# Nanobody replacements against a four-helix bundle copper-binding protein

The target was a four-helix bundle copper-binding protein from Bacteroidota: MKNISQEMQSCIDSCYSAVTASRVCLDQHMREPDMKQCHKLCLDTIAIATACAGMCAAKSDYVGQVSSVCAQVCRDCADECAKFDSEVCRECARTCRECADKCEAMAA

The starting nanobody, numbered sequentially along its chain, was: QVQLQESGGGLVQAGGSLRLSCAASGNISSLYLLGWYRQAPGKEREFVAGIFSEVTFYADSVKGRFTISRDNAKNTVYLQMNSLKPEDTAVYYCAALDLETLEVYWGQGTQVTVSS

All structures and outcomes here were computed, and none was measured in a lab.

## CDR1 at the target's Val66 and Val69

Round 1 tried p.Leu33Tyr in CDR1, where the binder's leucine had rested against the target's Val66 and Val69. This yielded a binder predicted to grip less firmly than the reference, the best design so far, which was still the starting sequence. Tyr33 kept Val69 but lost Val66, while the binder's Val55 picked up Val69. In this setting, the flat ring may have fitted the two valines less well than leucine had.

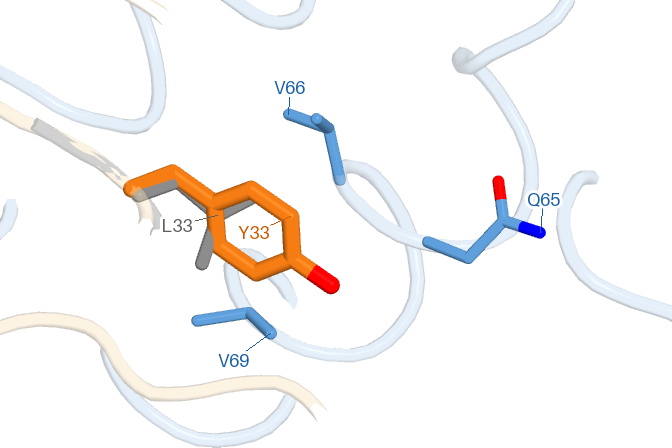
The p.Leu33Tyr replacement by target Gln65, Val66 and Val69, with the old side chain gray, the new one orange and target residues blue. These views use one predicted model apiece and draw its polar contacts as dashes; the discussion ignores those that don't recur across predictions.

## The CDR2 and CDR3 contacts

Round 2 combined p.Phe52Ile and p.Val55Pro in CDR2. Phe52 had spanned the target's Asp44, Ile48, Val69 and Val73, and Val55 had touched Gln72 and Val73. The pair was predicted to underperform the reference by a wide margin, and no reliable complex emerged. Losing the broad ring could have left a gap, or proline could have distorted the loop, but the two effects could not be separated.

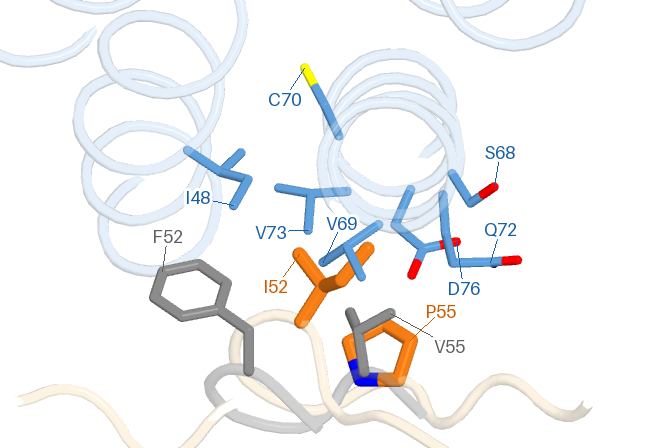
The p.Phe52Ile and p.Val55Pro variant laid onto the reference pose, near target Ile48, Val69, Gln72 and Val73.

Round 3 paired p.Phe52Val with p.Phe57Ile, replacing both that four-residue contact and a second CDR2 ring, which had lain against the target's Ser68 and Val69. Under these replacements, predicted affinity fell sharply. The binder could not be placed with any certainty. Both new side chains were still hydrophobic, which suggested that size or shape mattered at one or both sites.

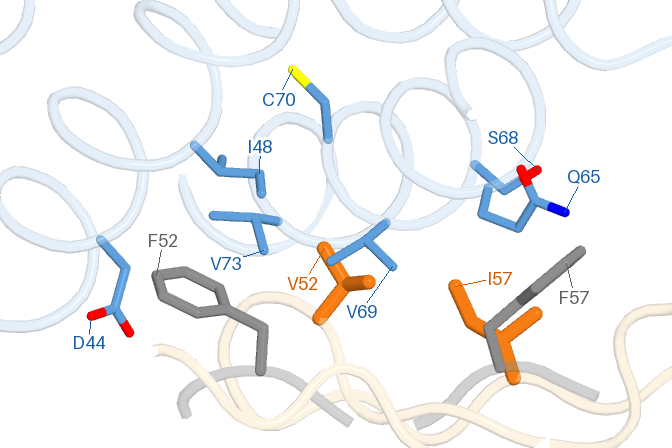
The p.Phe52Val and p.Phe57Ile variant superimposed on the reference pose, near target Asp44, Ile48, Ser68, Val69 and Val73.

Round 4 introduced p.Ser53Glu in CDR2 and p.Leu97Lys in CDR3. Ser53 had hydrogen-bonded to the target's Lys40 and Asp44, and Leu97 had leaned on Met55. In the predictions this was a major setback, with no trustworthy binding pose. Glutamate might have been repelled by Asp44, and lysine might have paid to bury its charge beside methionine. Either could have been responsible.

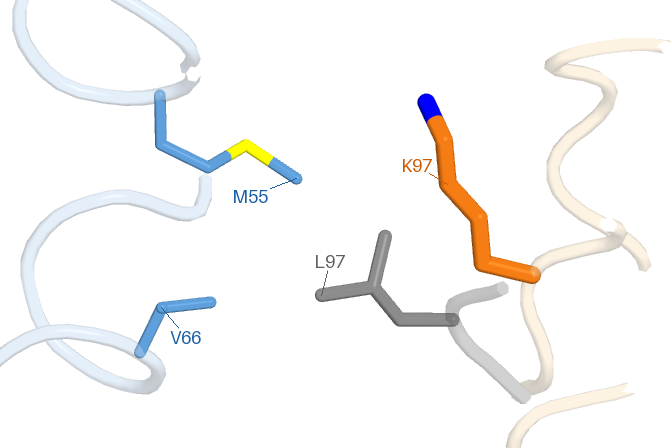
The p.Leu97Lys replacement laid onto the reference pose, with target Met55 and Val66.

Round 5 tested p.Leu102Gly, removing a CDR3 side chain that had covered the target's Ala51, Gly54 and Met55. Had it been adopted, the target would have been held more weakly, according to the prediction. Gly102 only grazed Met55. Alanine and glycine leave a shallow spot on a helix, and leucine had probably supplied the bulk to fill it.

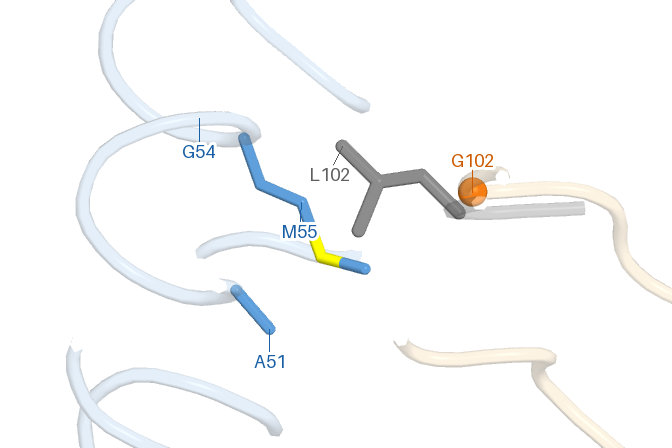
The p.Leu102Gly replacement opposite target Ala51, Gly54 and Met55.

## Around the target's Gln65, Ser68 and Val69

Round 6 made p.Phe57Asn, exchanging the CDR2 ring on the target's Ser68 and Val69 for a small amide. The resulting binder was predicted to grip more firmly and became the new reference. Asn57 formed a hydrogen bond to Ser68. This partly polar stretch of helix apparently gained more from a hydrogen-bonding partner than from aromatic cover.

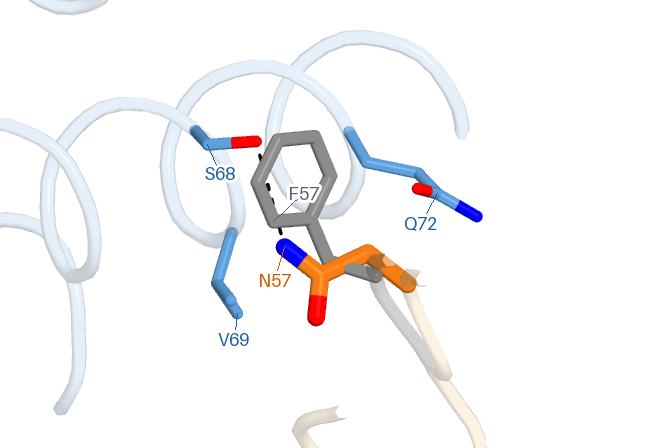
The p.Phe57Asn replacement beside target Ser68, Val69 and Gln72.

Round 7 added p.Ser30Gly and p.Leu33Tyr, both in CDR1. Ser30 had made no consistent contact, while Leu33 had still sat on the target's Val66 and Val69. This set outperformed the reference in the predictions, and both replacements were carried forward along with Asn57.

Gly30 also made no lasting contact, and Tyr33 lay against Gln65 and Val69. Elsewhere, the binder's Leu31 reached the target's Ala47, while Asn57 now bonded to the backbone of Gln65 and touched Val69. The same tyrosine had fared worse in round 1, so its surroundings seemed to matter. Glycine may have let CDR1 settle differently, or Asn57 may have left room for the ring, but neither new replacement could be credited alone.

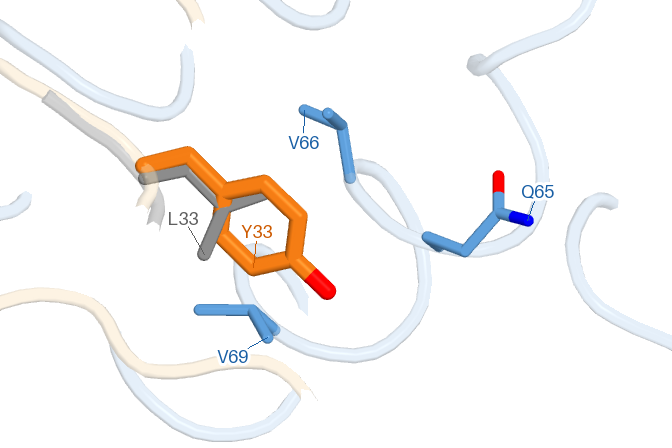
The p.Leu33Tyr replacement with target Gln65, Val66 and Val69.

## The rim near the target's Ala47, Lys40 and Asp44

Round 8 tried p.Leu31Val, shortening the CDR1 side chain that had just reached the target's Ala47. Under this replacement, predicted affinity barely moved, and the reference stayed. Val31 only brushed Ala47, so that contact probably contributed little.

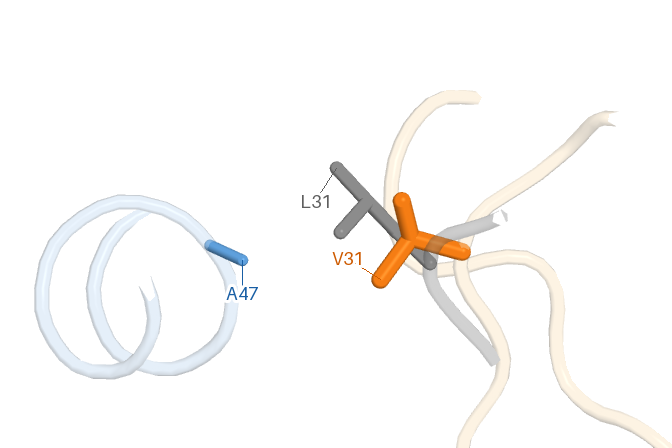
The p.Leu31Val replacement next to target Ala47.

Round 9 took p.Leu31Val together with p.Thr101Ser. Leu31 had touched the target's Ala47, whereas Thr101 in CDR3 had no regular partner. The combination was likely a wash for predicted binding and was not kept. Val31 again skimmed Ala47 and Ser101 stayed clear of the target. Set beside round 8, this suggested that the threonine's methyl group was dispensable.

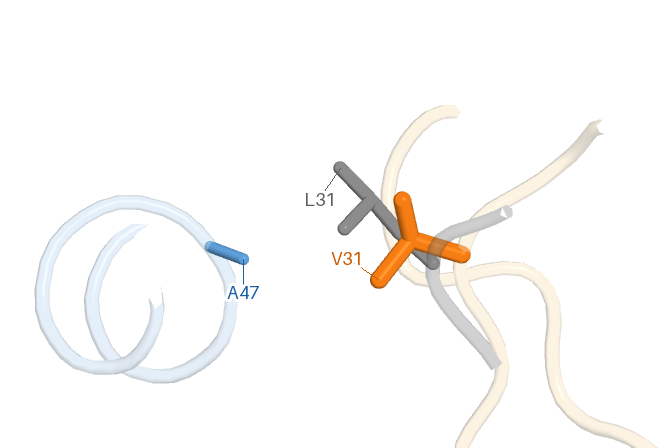
The p.Leu31Val replacement from the paired variant, with target Ala47.

Round 10 tested p.Ser53Arg at the CDR2 serine that had hydrogen-bonded to the target's Lys40 and Asp44. With it, the target was expected to be held about equally tightly, so serine remained.

Arg53 lay along Asp44 and formed a salt bridge with it. The binder's Glu54 paired with Lys40 and its Tyr37 hydrogen-bonded to Gln65, but Leu31 and Leu99 both lost touch with Ala47. The new polar contacts may simply have offset what was given up.

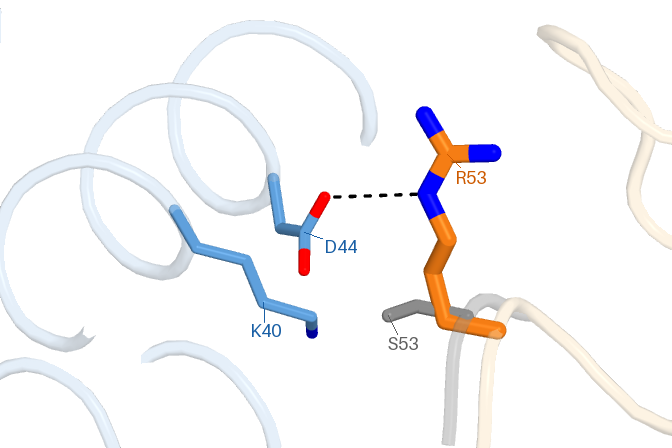
The p.Ser53Arg replacement facing target Lys40 and Asp44.

## The side chains of CDR3

Round 11 made p.Glu103Ser at a CDR3 position with no persistent target contact. It yielded a binder predicted to grip just as firmly as the reference, and it was not carried forward. Ser103 did not engage the target either, so the lost charge presumably had little role in the interface.

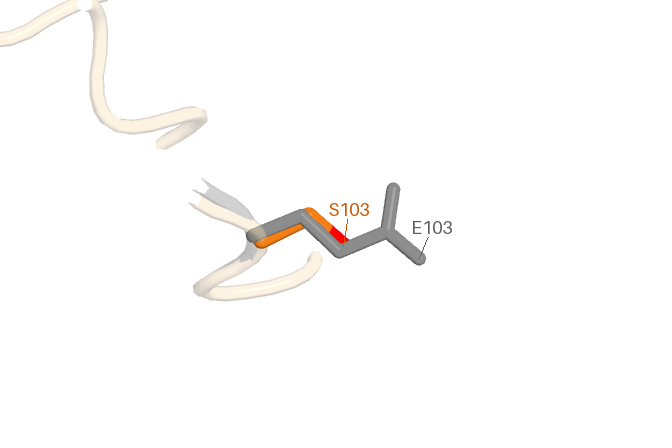
The p.Glu103Ser replacement, with no target residue close enough to draw.

Round 12 tried p.Leu99Trp, where the CDR3 leucine had nestled against the target's Ala47, Ile48 and Ala51. Its predicted standing was far below the reference. Trp99 kept both alanines and reached Thr50, but lost Ile48. The binder's Phe52 gained Ala47, while Leu31 lost it and Leu97 came off Tyr62. The large, rigid indole probably could not sit where leucine had, and disturbed its neighbors.

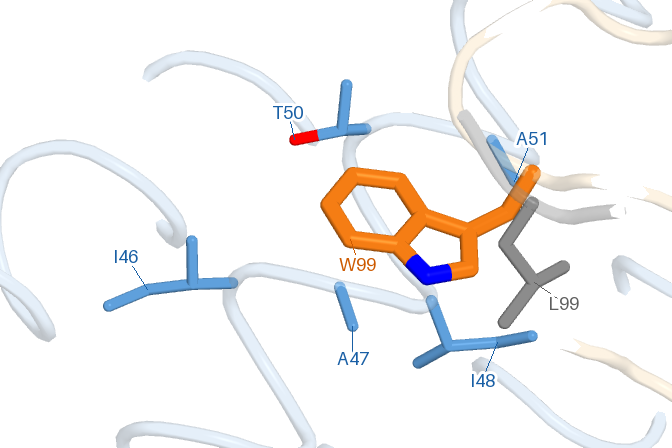
The p.Leu99Trp replacement among target Ala47, Ile48, Thr50 and Ala51.

## Along the CDR2 loop

Round 13 combined p.Glu54Leu and p.Val55Met. Glu54 had been only loosely in touch with the target's Lys40, while Val55 had contacted Val69, Gln72 and Val73. Under the pair, predicted affinity moved downward. Leu54 found no stable partner, Met55 gave up Val69 and extended to Asp76, and the binder's Leu31 lost Ala47. Removing an acid near Lys40 or trading snug valine packing for a longer reach could each explain the drop.

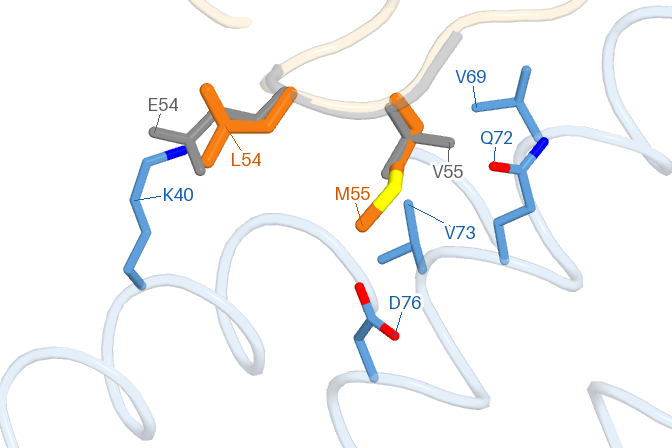
The p.Val55Met and p.Glu54Leu replacements with target Lys40, Val69, Gln72, Val73 and Asp76.

Round 14 tested p.Asn57Asp. The asparagine had hydrogen-bonded to the backbone of the target's Gln65 and rested on Val69. This was likely a severe setback, as the prediction gave no dependable complex. Aspartate has nearly the same shape, but it cannot donate a hydrogen bond to a backbone carbonyl. Since phenylalanine had bound here in the modelled starting complex without such a bond, the negative charge next to Val69 was probably the larger problem.

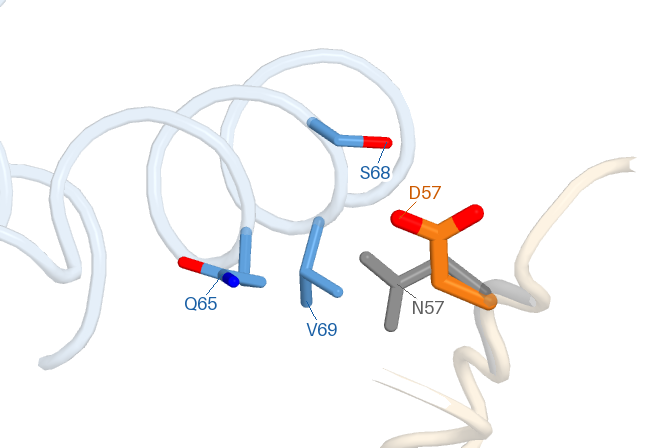
The p.Asn57Asp variant laid onto the reference pose, by target Gln65, Ser68 and Val69.

Round 15 made p.Phe52Val alone, at the ring bridging the target's Asp44, Ile48, Val69 and Val73. Had it been adopted, the predicted hold on the target would have been far weaker. No convincing pose was found. This isolated position 52 as critical, probably because valine was too short to span the two helices. The same loss could have accounted for rounds 2 and 3, although their other replacements were not cleared.

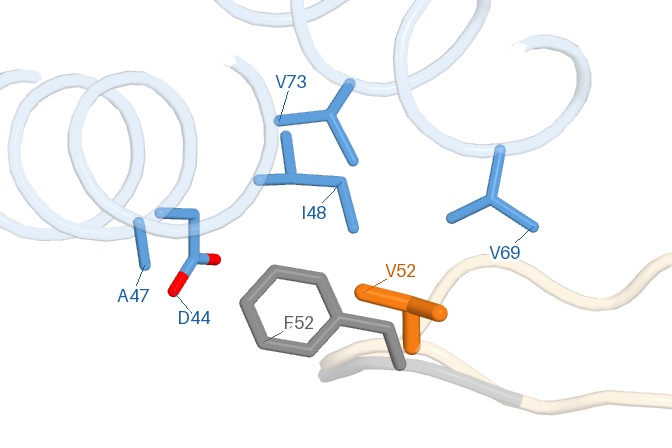
The p.Phe52Val variant superimposed on the reference pose, with target Asp44, Ala47, Ile48, Val69 and Val73.

Round 16 tried p.Ser53Tyr at the serine bonded to the target's Lys40 and Asp44. This yielded a binder predicted to grip much less firmly. Tyr53 leaned on Asp44 without either hydrogen bond. The binder's Glu54 formed a salt bridge to Lys40, but Leu97 lost Tyr62 and Leu99 lost Ala47. Size alone was an unlikely cause, because arginine had been tolerated. More plausibly, the stiff ring crowded Asp44 while offering it no polar partner.

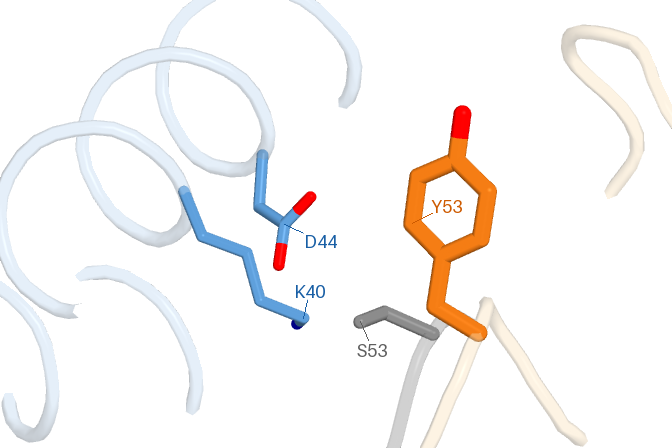
The p.Ser53Tyr replacement opposite target Lys40 and Asp44.

## Across the target's two helices

Round 17 tested p.Leu97Met in CDR3, where leucine had contacted the target's Met55 and Tyr62. The variant roughly matched the reference in predicted binding, and leucine was retained. Met97 preserved both contacts and added Val66, while the binder's Tyr37 hydrogen-bonded to Gln65. Either flexible nonpolar side chain seemed to suit the site, and the contacts did not explain why the additions brought no gain.

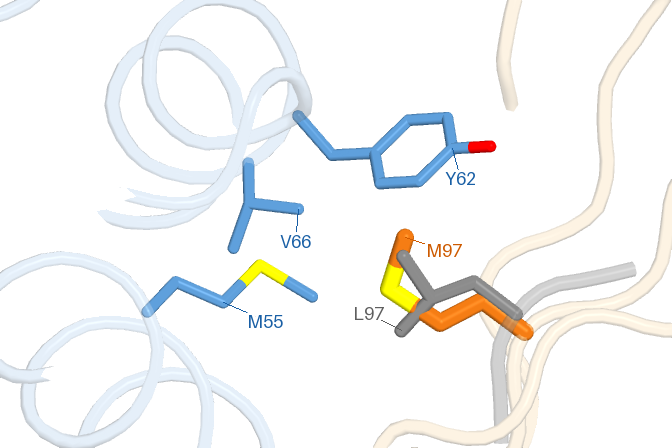
The p.Leu97Met replacement among target Met55, Tyr62 and Val66.

Round 18 paired p.Ser53Glu with p.Asn57Met. Ser53 had bonded to the target's Lys40 and Asp44, and Asn57 had bonded to the Gln65 backbone while touching Val69. Under these replacements, predicted affinity dropped steeply, and the binder had no well-defined placement. Glutamate may have been repelled by Asp44, as suspected in round 4, but it was never tried alone. Methionine also lacked the hydrogen-bonding amide of Asn57.

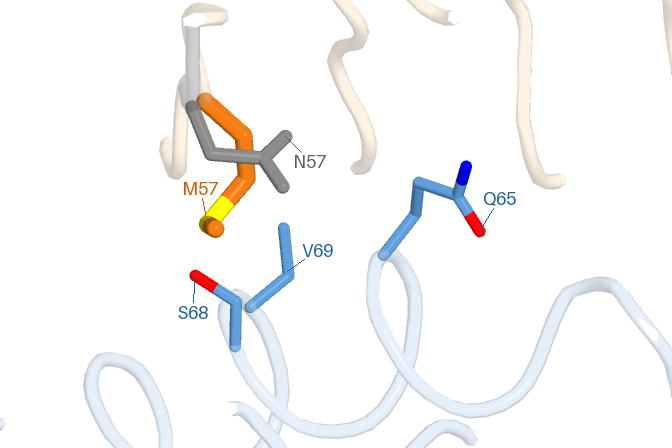
The p.Asn57Met replacement laid onto the reference pose, near target Gln65, Ser68 and Val69.

Round 19 combined p.Tyr33Asn in CDR1 with p.Leu99Ile in CDR3. Tyr33 had covered the target's Gln65 and Val69, and Leu99 had sat on Ala47, Ile48 and Ala51. The pair was a large predicted setback. The binder shifted, leaving Asn33 without a consistent contact and Ile99 scarcely reaching Ala47. Its Leu31 also lost Ala47, and framework residues Tyr37 and Phe47 lost Tyr62 and Gln65, respectively. A shorter side chain at 33, earlier branching at 99, or both may have unseated it.

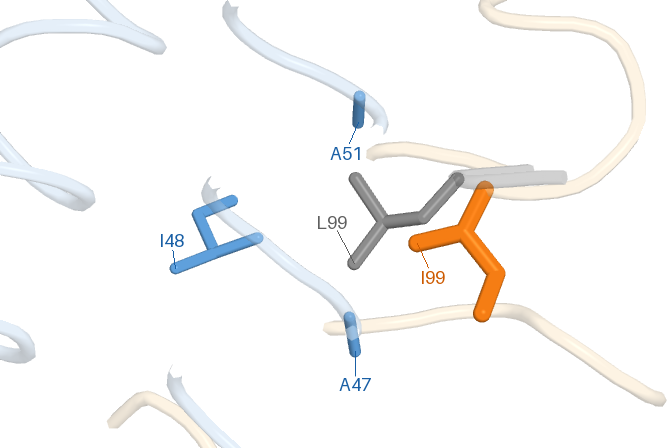
The p.Leu99Ile replacement with target Ala47, Ile48 and Ala51.

## What this target wants from a binder

The best design overall was the reference from round 7, carrying p.Ser30Gly, p.Leu33Tyr and p.Phe57Asn. It was predicted to bind far better than the starting nanobody, with a confidently modelled interface.

Its sequence was: QVQLQESGGGLVQAGGSLRLSCAASGNISGLYYLGWYRQAPGKEREFVAGIFSEVTNYADSVKGRFTISRDNAKNTVYLQMNSLKPEDTAVYYCAALDLETLEVYWGQGTQVTVSS

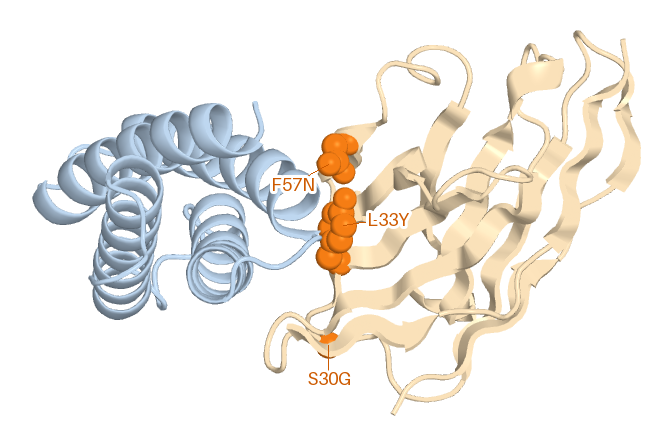
The whole final complex, with the target pale blue, the binder pale orange and side chains that differ from the start as orange spheres.

The predictions favored a nonpolar core with well-fitted shapes. The binder's Phe52 bridged the target's Ile48, Val69 and Val73, with Val55 beside it. In CDR3, they favored leucine at 99 against Ala47, Ile48 and Ala51, leucine at 102 over Ala51, Gly54 and Met55, and leucine or methionine at 97 against Met55 and Tyr62. The binder's Tyr37, Val104 and Trp106 also met Tyr62, and its Phe47 met Gln65, though none of these was varied.

At the polar margins, the predictions favored a neutral amide at binder position 57, and serine or arginine at 53 to partner the target's Asp44. Tyr33 was favored only in the company of Gly30 and Asn57. Positions 31, 101 and 103 tolerated the replacements tried.

The changes to avoid, on these predictions, were shrinking Phe52, stripping the side chain from Leu102, placing a bulky ring at 53 or 99, and putting an acid at 57. Glutamate at 53 and lysine at 97 were suspect, but appeared only in pairs. Extra contacts were not enough by themselves, and the favored design kept its core packing while adding a well-placed hydrogen bond.